# Designing a nanobody against RimM

The target is ribosome maturation factor RimM from Gammaproteobacteria: MNIQDVFQQLETASDFELFRLKCAIDKVLEDPDRSNNLKAKLSLGMKVEYFCPDRNKAILCEVLKVNRTQVNIREIETGKGWNMPFYFLNLDHIETSLQSNMKVGMSKAEIALGDTLGFIRSRDNQECIGTVMKLNPKRVVIHLKDGLWNVPYSQVFPILDSHAVDTQTTGILIEQ

The starting nanobody, numbered sequentially along its chain: EVQLVESGGGLVQAGGSLRLSCVASGIISTSKNQAWYRQPPGNERDWVATIWRAMTSQADSVKGRFTVSRDNAKNTLYLQMNSLEPEDTATYYCWDKDHQIWGQGTLVTVSS

In silico complex, binder last:
């Protein structure tokens, strides 16, 4: 599984979709058979990386002890010891750096009449691309093929390749 | 408002066991980074154990004897203390790093 591609798809998911997937992932990680299969790959003195979610990085460590459901490790750089579930260890050498490709939101000063902007329409998650027609104090009016949309500045993003804008969905004039 | 309340302290003979609890009130979501500290009489407060998400760590002086755990459904942090020694005598505090708060402490006395 390419986790970078999955992560980029998740950036457009609804909050409920994210919650449902989190629940399912937690269930899969609780499976004792998966835990036992990971445990079988560990050995004392093994050097491996673990992923620290709060530091958002992979950290090189040494396996000191393998317990029934957890592994005891020591961080190589700091000497700090931790006990953790086996799935924190990057045994398959997965690239752990995940890059967000969503840059969402512009200021009014960044936008001119006639600019090409995109937004993700929240009710159907469709990418909409159109031409700026008017700049209101809190919203920008964007002309799509099927009408005008009044979109908050926080929800628009620039389109750097305007020659490829013919992917818009059908729209009716709606304030958002 | 978030408050931490420790319980389970008391008098125990050397070689005995105690289980300390720290209940967080006013927290809707599960705290992720919590610890136990202890302050022996006349001494500074010392780190005992940390739970950070699913990761745990213990001080060398208690390794193999003390186990930190968390019940997320009860929003409760535990410290299981086995093979207690007189030098384990201290006031034990829970610390919630996410909320930057201490509990009031619970006294553990280990007699010979």
């Amino acid at each position: 599984m390419n986790i970078q591609d999955v992560f980029q798809q998740l950036e457009t998911a609804s909050d409920f979709e994210l919650f449902r997937l989190k629940c399912a992932i937690d269930k899969v990680l609780e499976d004792p058979d998966r835990s036992n299969n990971l445990k079988a790959k560990l050995s004392l003195g093994m050097k491996v990386e673990y992923f620290c979610p709060d530091r958002n990085k992979a950290i090189l460590c040494e396996v000191l002890k393998v317990n029934r459901t957890q592994v005891n490790i020591r961080e190589i750089e700091t000497g700090k010891g931790w006990n953790m579930p086996f799935y924190f260890l990057n045994l398959d050498h997965i690239e752990t750096s995940l890059q967000s490709n969503m840059k969402v939101g512009m200021s009014k000063a960044e936008i001119a009449l006639g600019d090409t902007l995109g937004f993700i329409r929240s009710r159907d998650n469709q990418e909409c691309i159109g031409t700026v027609m008017k700049l209101n104090p809190k919203r920008v009016v964007i002309h799509l093929k099927d009408g005008l949309w009044n979109v908050p500045y926080s929800q628009v993003f620039p389109i750097l390749d305007s020659h490829a804008v013919d992917t818009q969905t059908t729209g009716i004039l709606i304030e958002q | 408002e978030v408050q931490l309340v420790e319980s389970g302290g008391g008098l125990v003979q050397a070689g005995g066991s105690l289980r300390l609890s720290c209940v967080a009130s006013g927290i809707i979501s599960t705290s992720k980074n919590q610890a136990w500290y202890r302050q022996p009489p006349g001494n500074e407060r010392d780190w005992v154990a940390t739970i950070w998400r699913a990761m745990t760590s213990q001080a060398d002086s208690v390794k193999g004897r003390f186990t930190v755990s968390r019940d997320n459904a009860k929003n409760t942090l535990y410290l299981q203390m086995n093979s207690l020694e007189p030098e384990d005598t201290a006031t034990y505090y829970c610390w919630d790093k996410d909320h930057q708060i201490w509990g009031q402490g619970t006294l553990v006395t280990v007699s010979s």

All structures and binding outcomes here come from scoring predicted interfaces, not from measurement.

## Met55 to Gln

Q: The binder's Met55, in CDR2, rests against the target's Tyr50, Trp82, Met84 and Phe88. What happens with Gln there?

A: The variant is less likely to bind, by the model, and has no reliable placement. A polar amide probably suits this hydrophobic patch poorly.

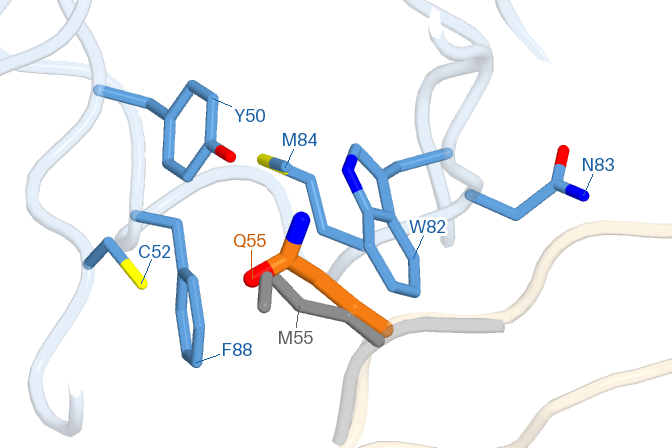
Met55 to Gln overlaid on the earlier pose near target Tyr50, Trp82, Met84 and Phe88, with the old side chain gray, the new orange and the target blue. These views use one predicted model apiece and draw its polar contacts as dashes; some don't hold up in repeat predictions, and the text doesn't count them.

## Ala54 to Leu

Q: In CDR2, Ala54 touches the target's Pro85 and Phe88. How does Leu compare?

A: Predicted binding improves, and Leu54 carries forward. It meets the same rings, probably burying more nonpolar surface, while the binder's Arg53 now also packs against target Asp54.

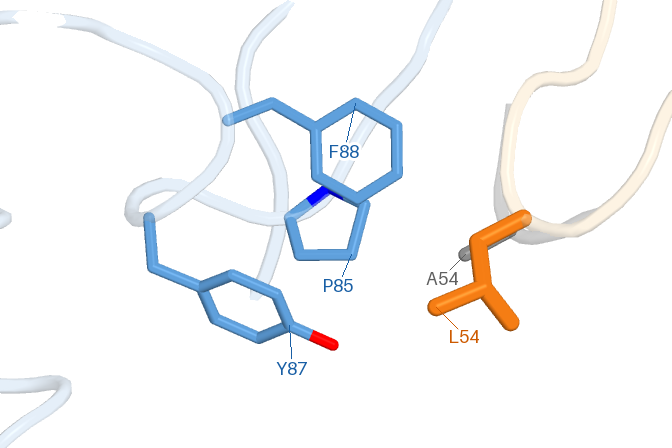
Ala54 to Leu beside target Pro85, Tyr87 and Phe88.

## Gln58 to His

Q: CDR2's Gln58 hydrogen-bonds to target Asn83. What does His do?

A: Predicted binding is about the same, so Gln stays. His58 makes no stable contact, and the binder's Thr56 loses its side-chain bond to Asn83, suggesting both bonds are dispensable.

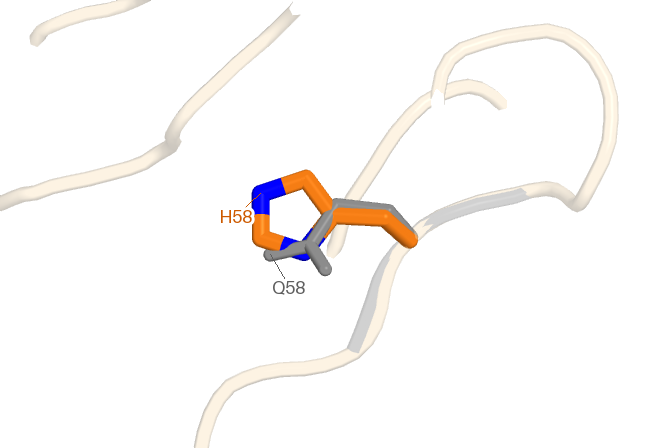
Gln58 to His, with the old binder overlaid on the new pose.

## Lys32 to Ile, Arg53 to Tyr, Met55 to Asn

Q: Lys32 in CDR1 grazes target Asp54, Arg53 salt-bridges to it and touches target Pro53, and Met55 fills the hydrophobic patch. What if they become Ile, Tyr and Asn?

A: The variant is far less likely to bind, by the model, and cannot be placed confidently. Another amide at 55 is a plausible culprit, though the substitutions are not separated.

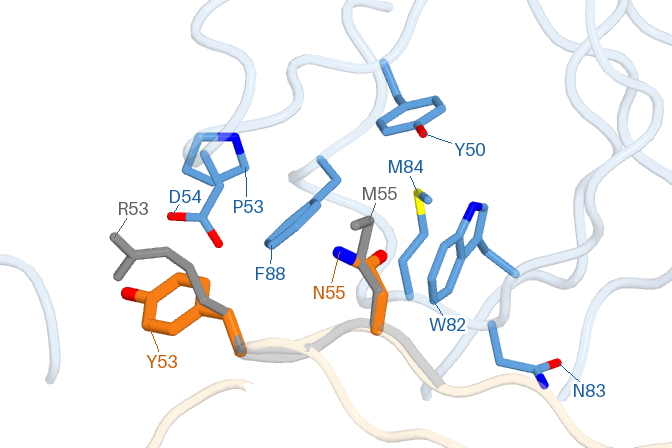
Met55 to Asn and Arg53 to Tyr overlaid on the earlier pose near target Pro53, Asp54, Trp82 and Phe88.

## Leu54 to Asn, Thr56 to Ile

Q: Leu54 covers target Pro85 and Phe88, while Thr56 bonds to target Asn83 through backbone and side chain. How do Asn and Ile fare?

A: They are predicted to impair binding severely, leaving no dependable pose. Asn may be too polar for the rings, or Ile may disturb the backbone pairing.

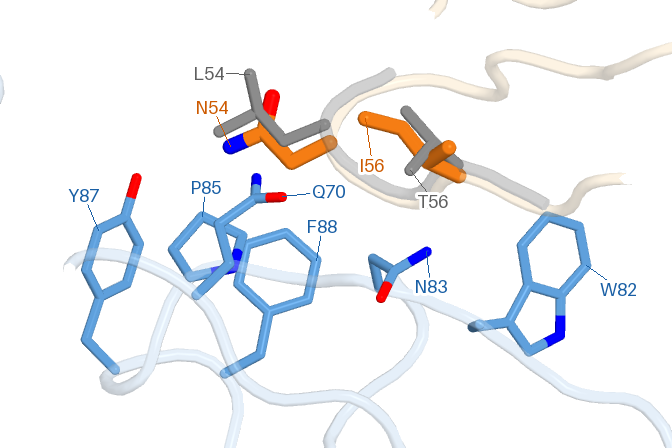
Leu54 to Asn and Thr56 to Ile overlaid on the earlier pose near target Asn83, Pro85 and Phe88.

## Ile28 to Thr, Lys32 to Asp, Gln58 to Tyr

Q: Ile28 in CDR1 has no stable target contact, Lys32 brushes target Asp54, and Gln58 bonds to target Asn83. What follows from Thr, Asp and Tyr?

A: Predicted binding hardly moves, and none is kept. Thr28 and Asp32 make no lasting contact, Tyr58 only skims Asn83, and Thr56 loses its side-chain bond. These positions look peripheral.

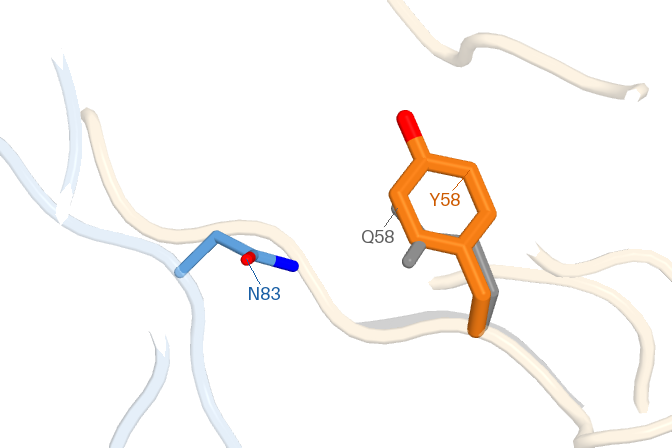
Gln58 to Tyr beside target Asn83.

## Arg53 to Lys, Leu54 to Val, Thr56 to Phe

Q: These CDR2 residues meet the target's Pro53 and Asp54, Pro85 and Phe88, and Asn83, respectively. What do Lys, Val and Phe bring?

A: By the model, binding becomes much less likely, and the pose is uncertain. Lys keeps the charge and Val stays nonpolar, so bulky Phe56 is a suspect, though an unproven one.

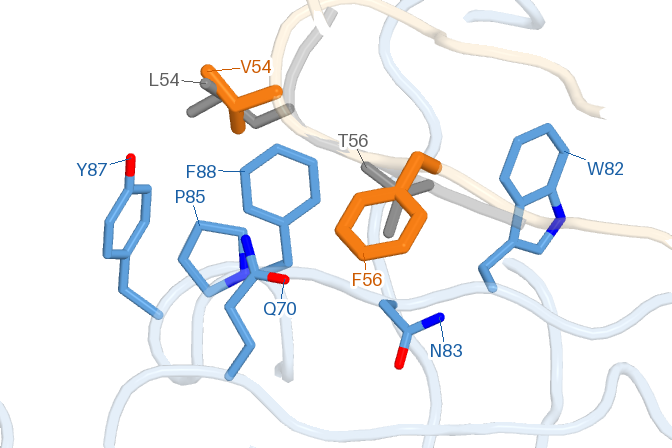
Leu54 to Val and Thr56 to Phe near target Asn83, Pro85 and Phe88.

## Trp52 to Ala, Arg53 to Tyr

Q: CDR2's Trp52 lies against target Asp54, Arg55 and Trp82, hydrogen-bonding to Asp54, which also forms the salt bridge with Arg53. What happens with Ala and Tyr?

A: The pair is predicted to improve binding and joins the best design so far. Ala52 touches Trp82, Tyr53 lies against target Pro53 and Asp54, and the binder's Asn33 gains a hydrogen bond to Asp54. Thr56 and Gln58 lose their side-chain bonds to target Asn83.

Removing the large indole may let the loops settle differently, but neither substitution earns the credit alone. Tyr53 is evidently tolerable here, despite appearing in an earlier setback.

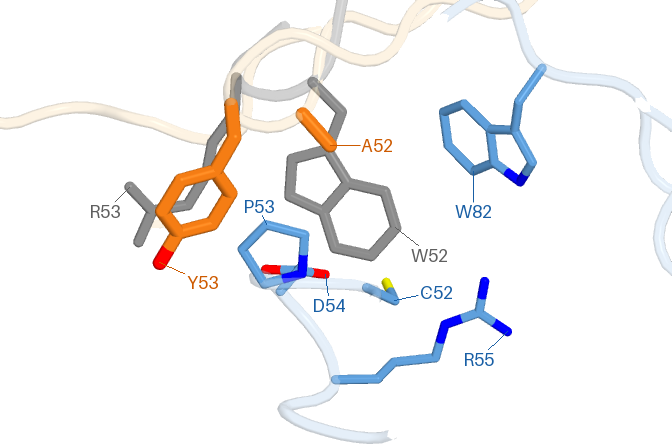
Trp52 to Ala and Arg53 to Tyr near target Pro53, Asp54, Arg55 and Trp82.

## Thr50 to Asn, Leu54 to Gly, Lys97 to Tyr

Q: CDR2's Thr50 touches target Trp82, Leu54 covers target Pro85 and Phe88, and Lys97 in CDR3 grazes target Asp54. How do Asn, Gly and Tyr compare?

A: This variant is less likely to bind, by the model. Asn50 and Gly54 make only glancing contacts, and Tyr97 makes no stable one. Lost nonpolar packing is a likely cause.

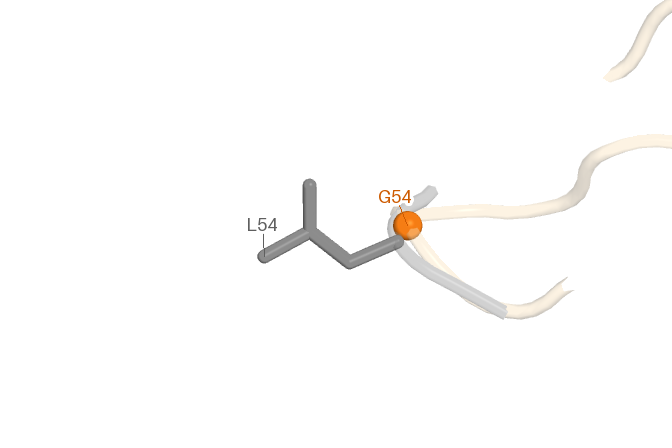
Leu54 to Gly, with the old binder overlaid on the new pose.

## Ile28 to Asp

Q: The binder's Ile28 has no lasting contact with RimM. Does a negative charge there matter?

A: Predicted binding is essentially unchanged, and Ile stays. Asp28 does not engage the target either, which probably explains the indifference.

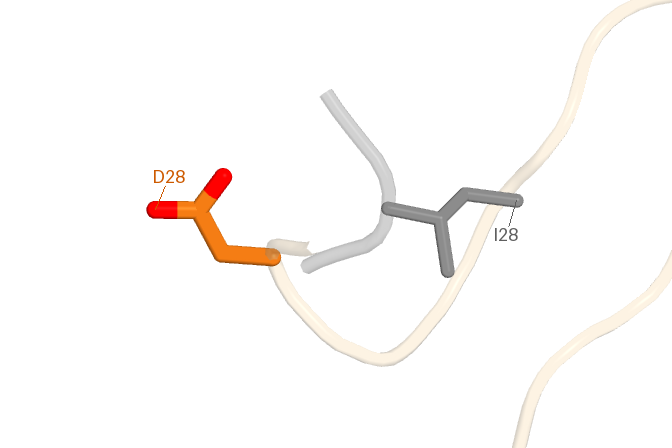
Ile28 to Asp, with no target residue close enough to draw.

## Asn33 to Gln, Ser57 to Phe

Q: CDR1's Asn33 bonds to target Asp54, while CDR2's Ser57 bonds to the target's Gly81 backbone and touches Trp82. What about Gln and Phe?

A: Together they are predicted to impair binding sharply, and no convincing pose emerges. Phe cannot form a side-chain hydrogen bond, and the longer Gln may misplace its amide; either could contribute.

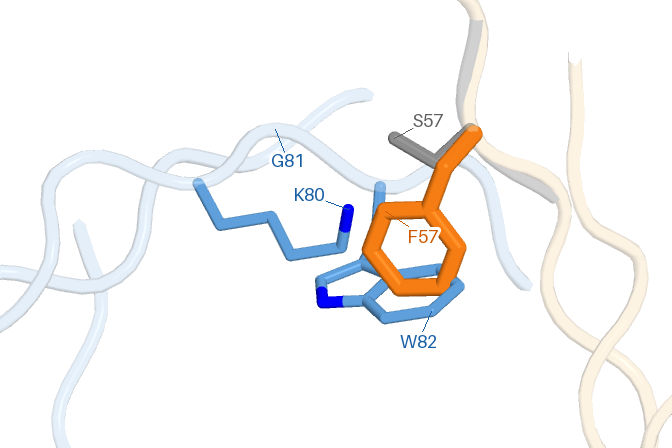
Ser57 to Phe overlaid on the earlier pose near target Lys80, Gly81 and Trp82.

## Ser57 to Arg

Q: With Ser57 lying against target Gly81 and Trp82, what does Arg alone do?

A: The model finds binding about equally likely, so Ser remains. Arg57 preserves the Gly81 bond and Trp82 contact, and also leans on target Lys80. A long side chain apparently fits if it is flexible and can hydrogen-bond.

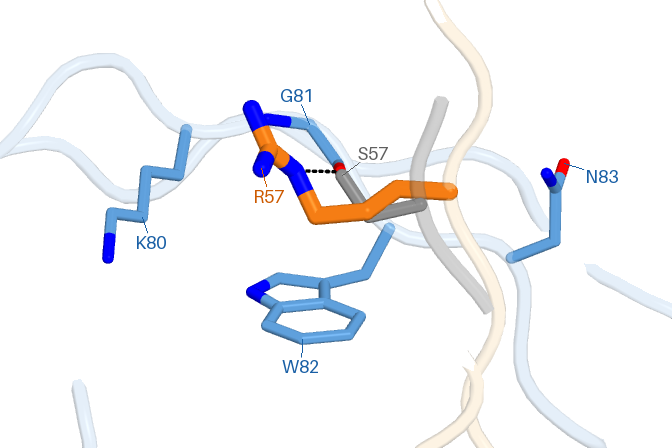
Ser57 to Arg beside target Lys80, Gly81, Trp82 and Asn83.

## Lys32 to Asn, Asn33 to Tyr, Gln58 to Tyr

Q: Lys32 now has no stable contact, Asn33 bonds to target Asp54, and Gln58 only brushes target Asn83. What if they become Asn, Tyr and Tyr?

A: The variant is more likely to bind, by the model, and all three carry forward. Tyr33 packs against Asp54 in place of the hydrogen bond, and the binder's Met55 gains contact with target Pro53. Asn32 and Tyr58 add no new contact, so Tyr33 is the likeliest contributor, although it is not tested alone.

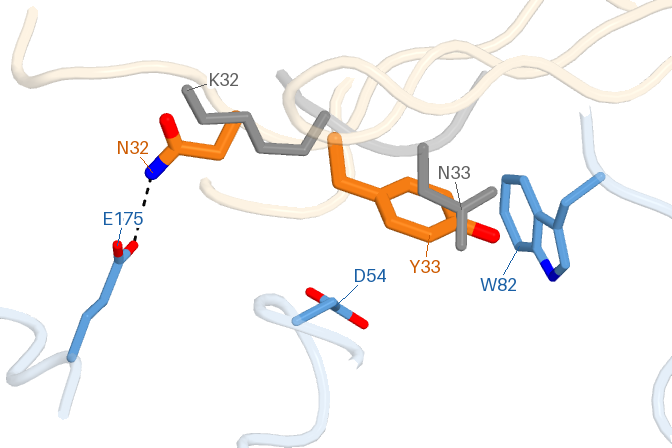
Asn33 to Tyr and Lys32 to Asn near target Asp54, Trp82 and Glu175.

## Thr50 to Ser, Leu54 to Tyr, Asp98 to Tyr

Q: Thr50 touches target Trp82, Leu54 meets target Pro85 and Phe88, and CDR3's Asp98 has no lasting contact. How do Ser and two tyrosines fare?

A: Predicted binding suffers heavily. Ser50 loses Trp82, Tyr54 keeps both partners, and Tyr98 stays unengaged. Thr's missing methyl group may matter, but the contacts do not clearly explain so large a drop.

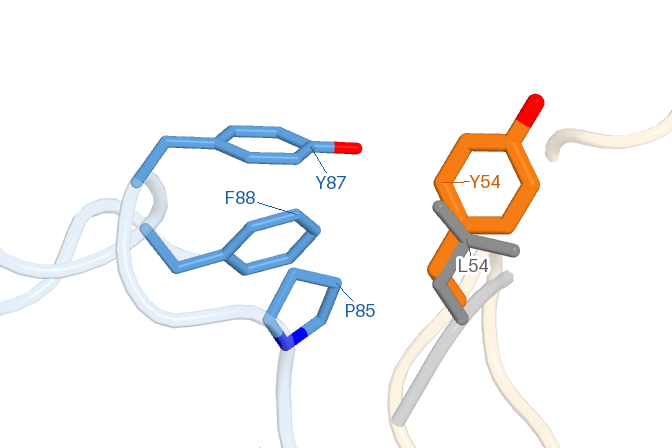
Leu54 to Tyr beside target Pro85, Tyr87 and Phe88.

## Thr56 to Ser, Ser57 to Thr

Q: Thr56 pairs backbones with target Asn83, and Ser57 meets target Gly81 and Trp82. What does swapping the two do?

A: The swap is predicted to impair binding. Those contacts all survive, and the Ser56 backbone adds a bond to Asn83, so the contacts leave this result unexplained.

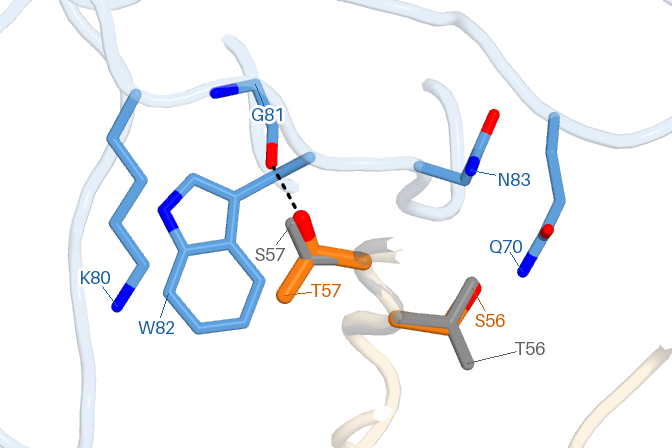
Thr56 to Ser and Ser57 to Thr along target Gly81, Trp82 and Asn83.

## Tyr53 to Leu, Leu54 to Arg

Q: Tyr53 lies against target Pro53 and Asp54, and Leu54 against target Pro85 and Phe88. What changes with Leu and Arg?

A: Binding becomes less likely, by the model. Arg54 keeps both partners and hydrogen-bonds to target Tyr87, but Leu53 loses Asp54 and Met55 loses Pro53. The lost packing may outweigh the new bond.

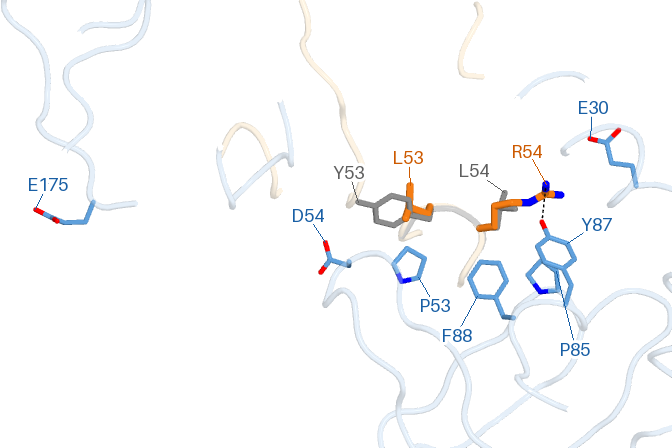
Tyr53 to Leu and Leu54 to Arg near target Pro53, Asp54, Pro85, Tyr87 and Phe88.

## Thr50 to Tyr

Q: The binder's Thr50 sits against target Trp82. What happens with Tyr there?

A: This substitution is predicted to impair binding greatly. The new ring still touches Trp82, but the pose shifts and Met55 loses target Pro53. Tyr is probably too large for the space.

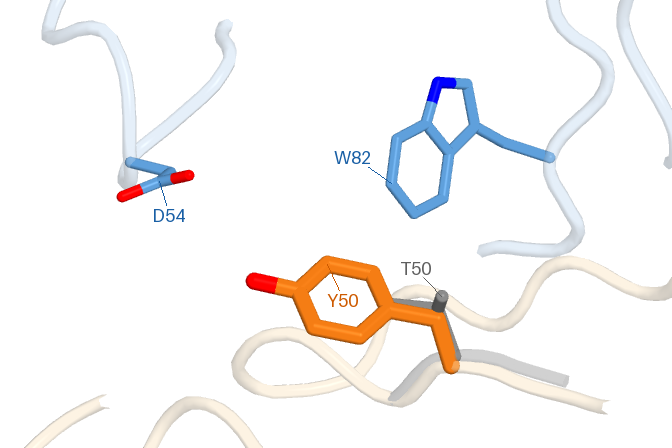
Thr50 to Tyr near target Asp54 and Trp82.

## The final design

The best design overall carries Lys32 to Asn, Asn33 to Tyr, Trp52 to Ala, Arg53 to Tyr, Ala54 to Leu and Gln58 to Tyr. By the model, it is far more likely to bind than the start, and its interface is confidently predicted.

Its sequence: EVQLVESGGGLVQAGGSLRLSCVASGIISTSNYQAWYRQPPGNERDWVATIAYLMTSYADSVKGRFTVSRDNAKNTLYLQMNSLEPEDTATYYCWDKDHQIWGQGTLVTVSS

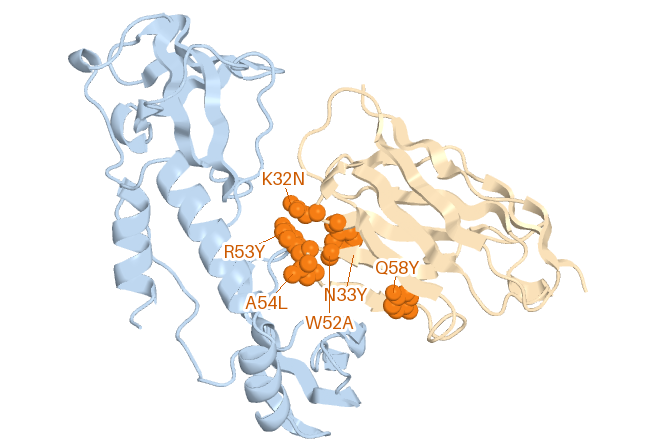
The final complex, with the target pale blue, the binder pale orange and the changed side chains as orange spheres.

## What RimM wants from a binder

The predictions favor an interface carried by CDR2, with nonpolar side chains at its center. Binder Met55 sits among target Tyr50, Pro53, Trp82, Met84 and Phe88, and binder Leu54 covers Pro85 and Phe88. Against target Trp82, they favor compact residues: the binder's Thr50 and, at least alongside Tyr53, Ala52.

Along the target strand, binder Thr56 pairs backbones with Asn83, and position 57 suits a hydrogen-bond donor for Gly81, either Ser or Arg. Around target Asp54, the favored arrangement is packing from binder Tyr33 and Tyr53, with a salt bridge from Lys97. Binder positions 28, 32 and 58 appear permissive.

The clearest things to avoid are Gln at binder position 55 and Tyr at 50. The predictions also disfavor moving away from Leu54 or Thr56, and putting Phe at 57, though that evidence comes mostly from combined substitutions.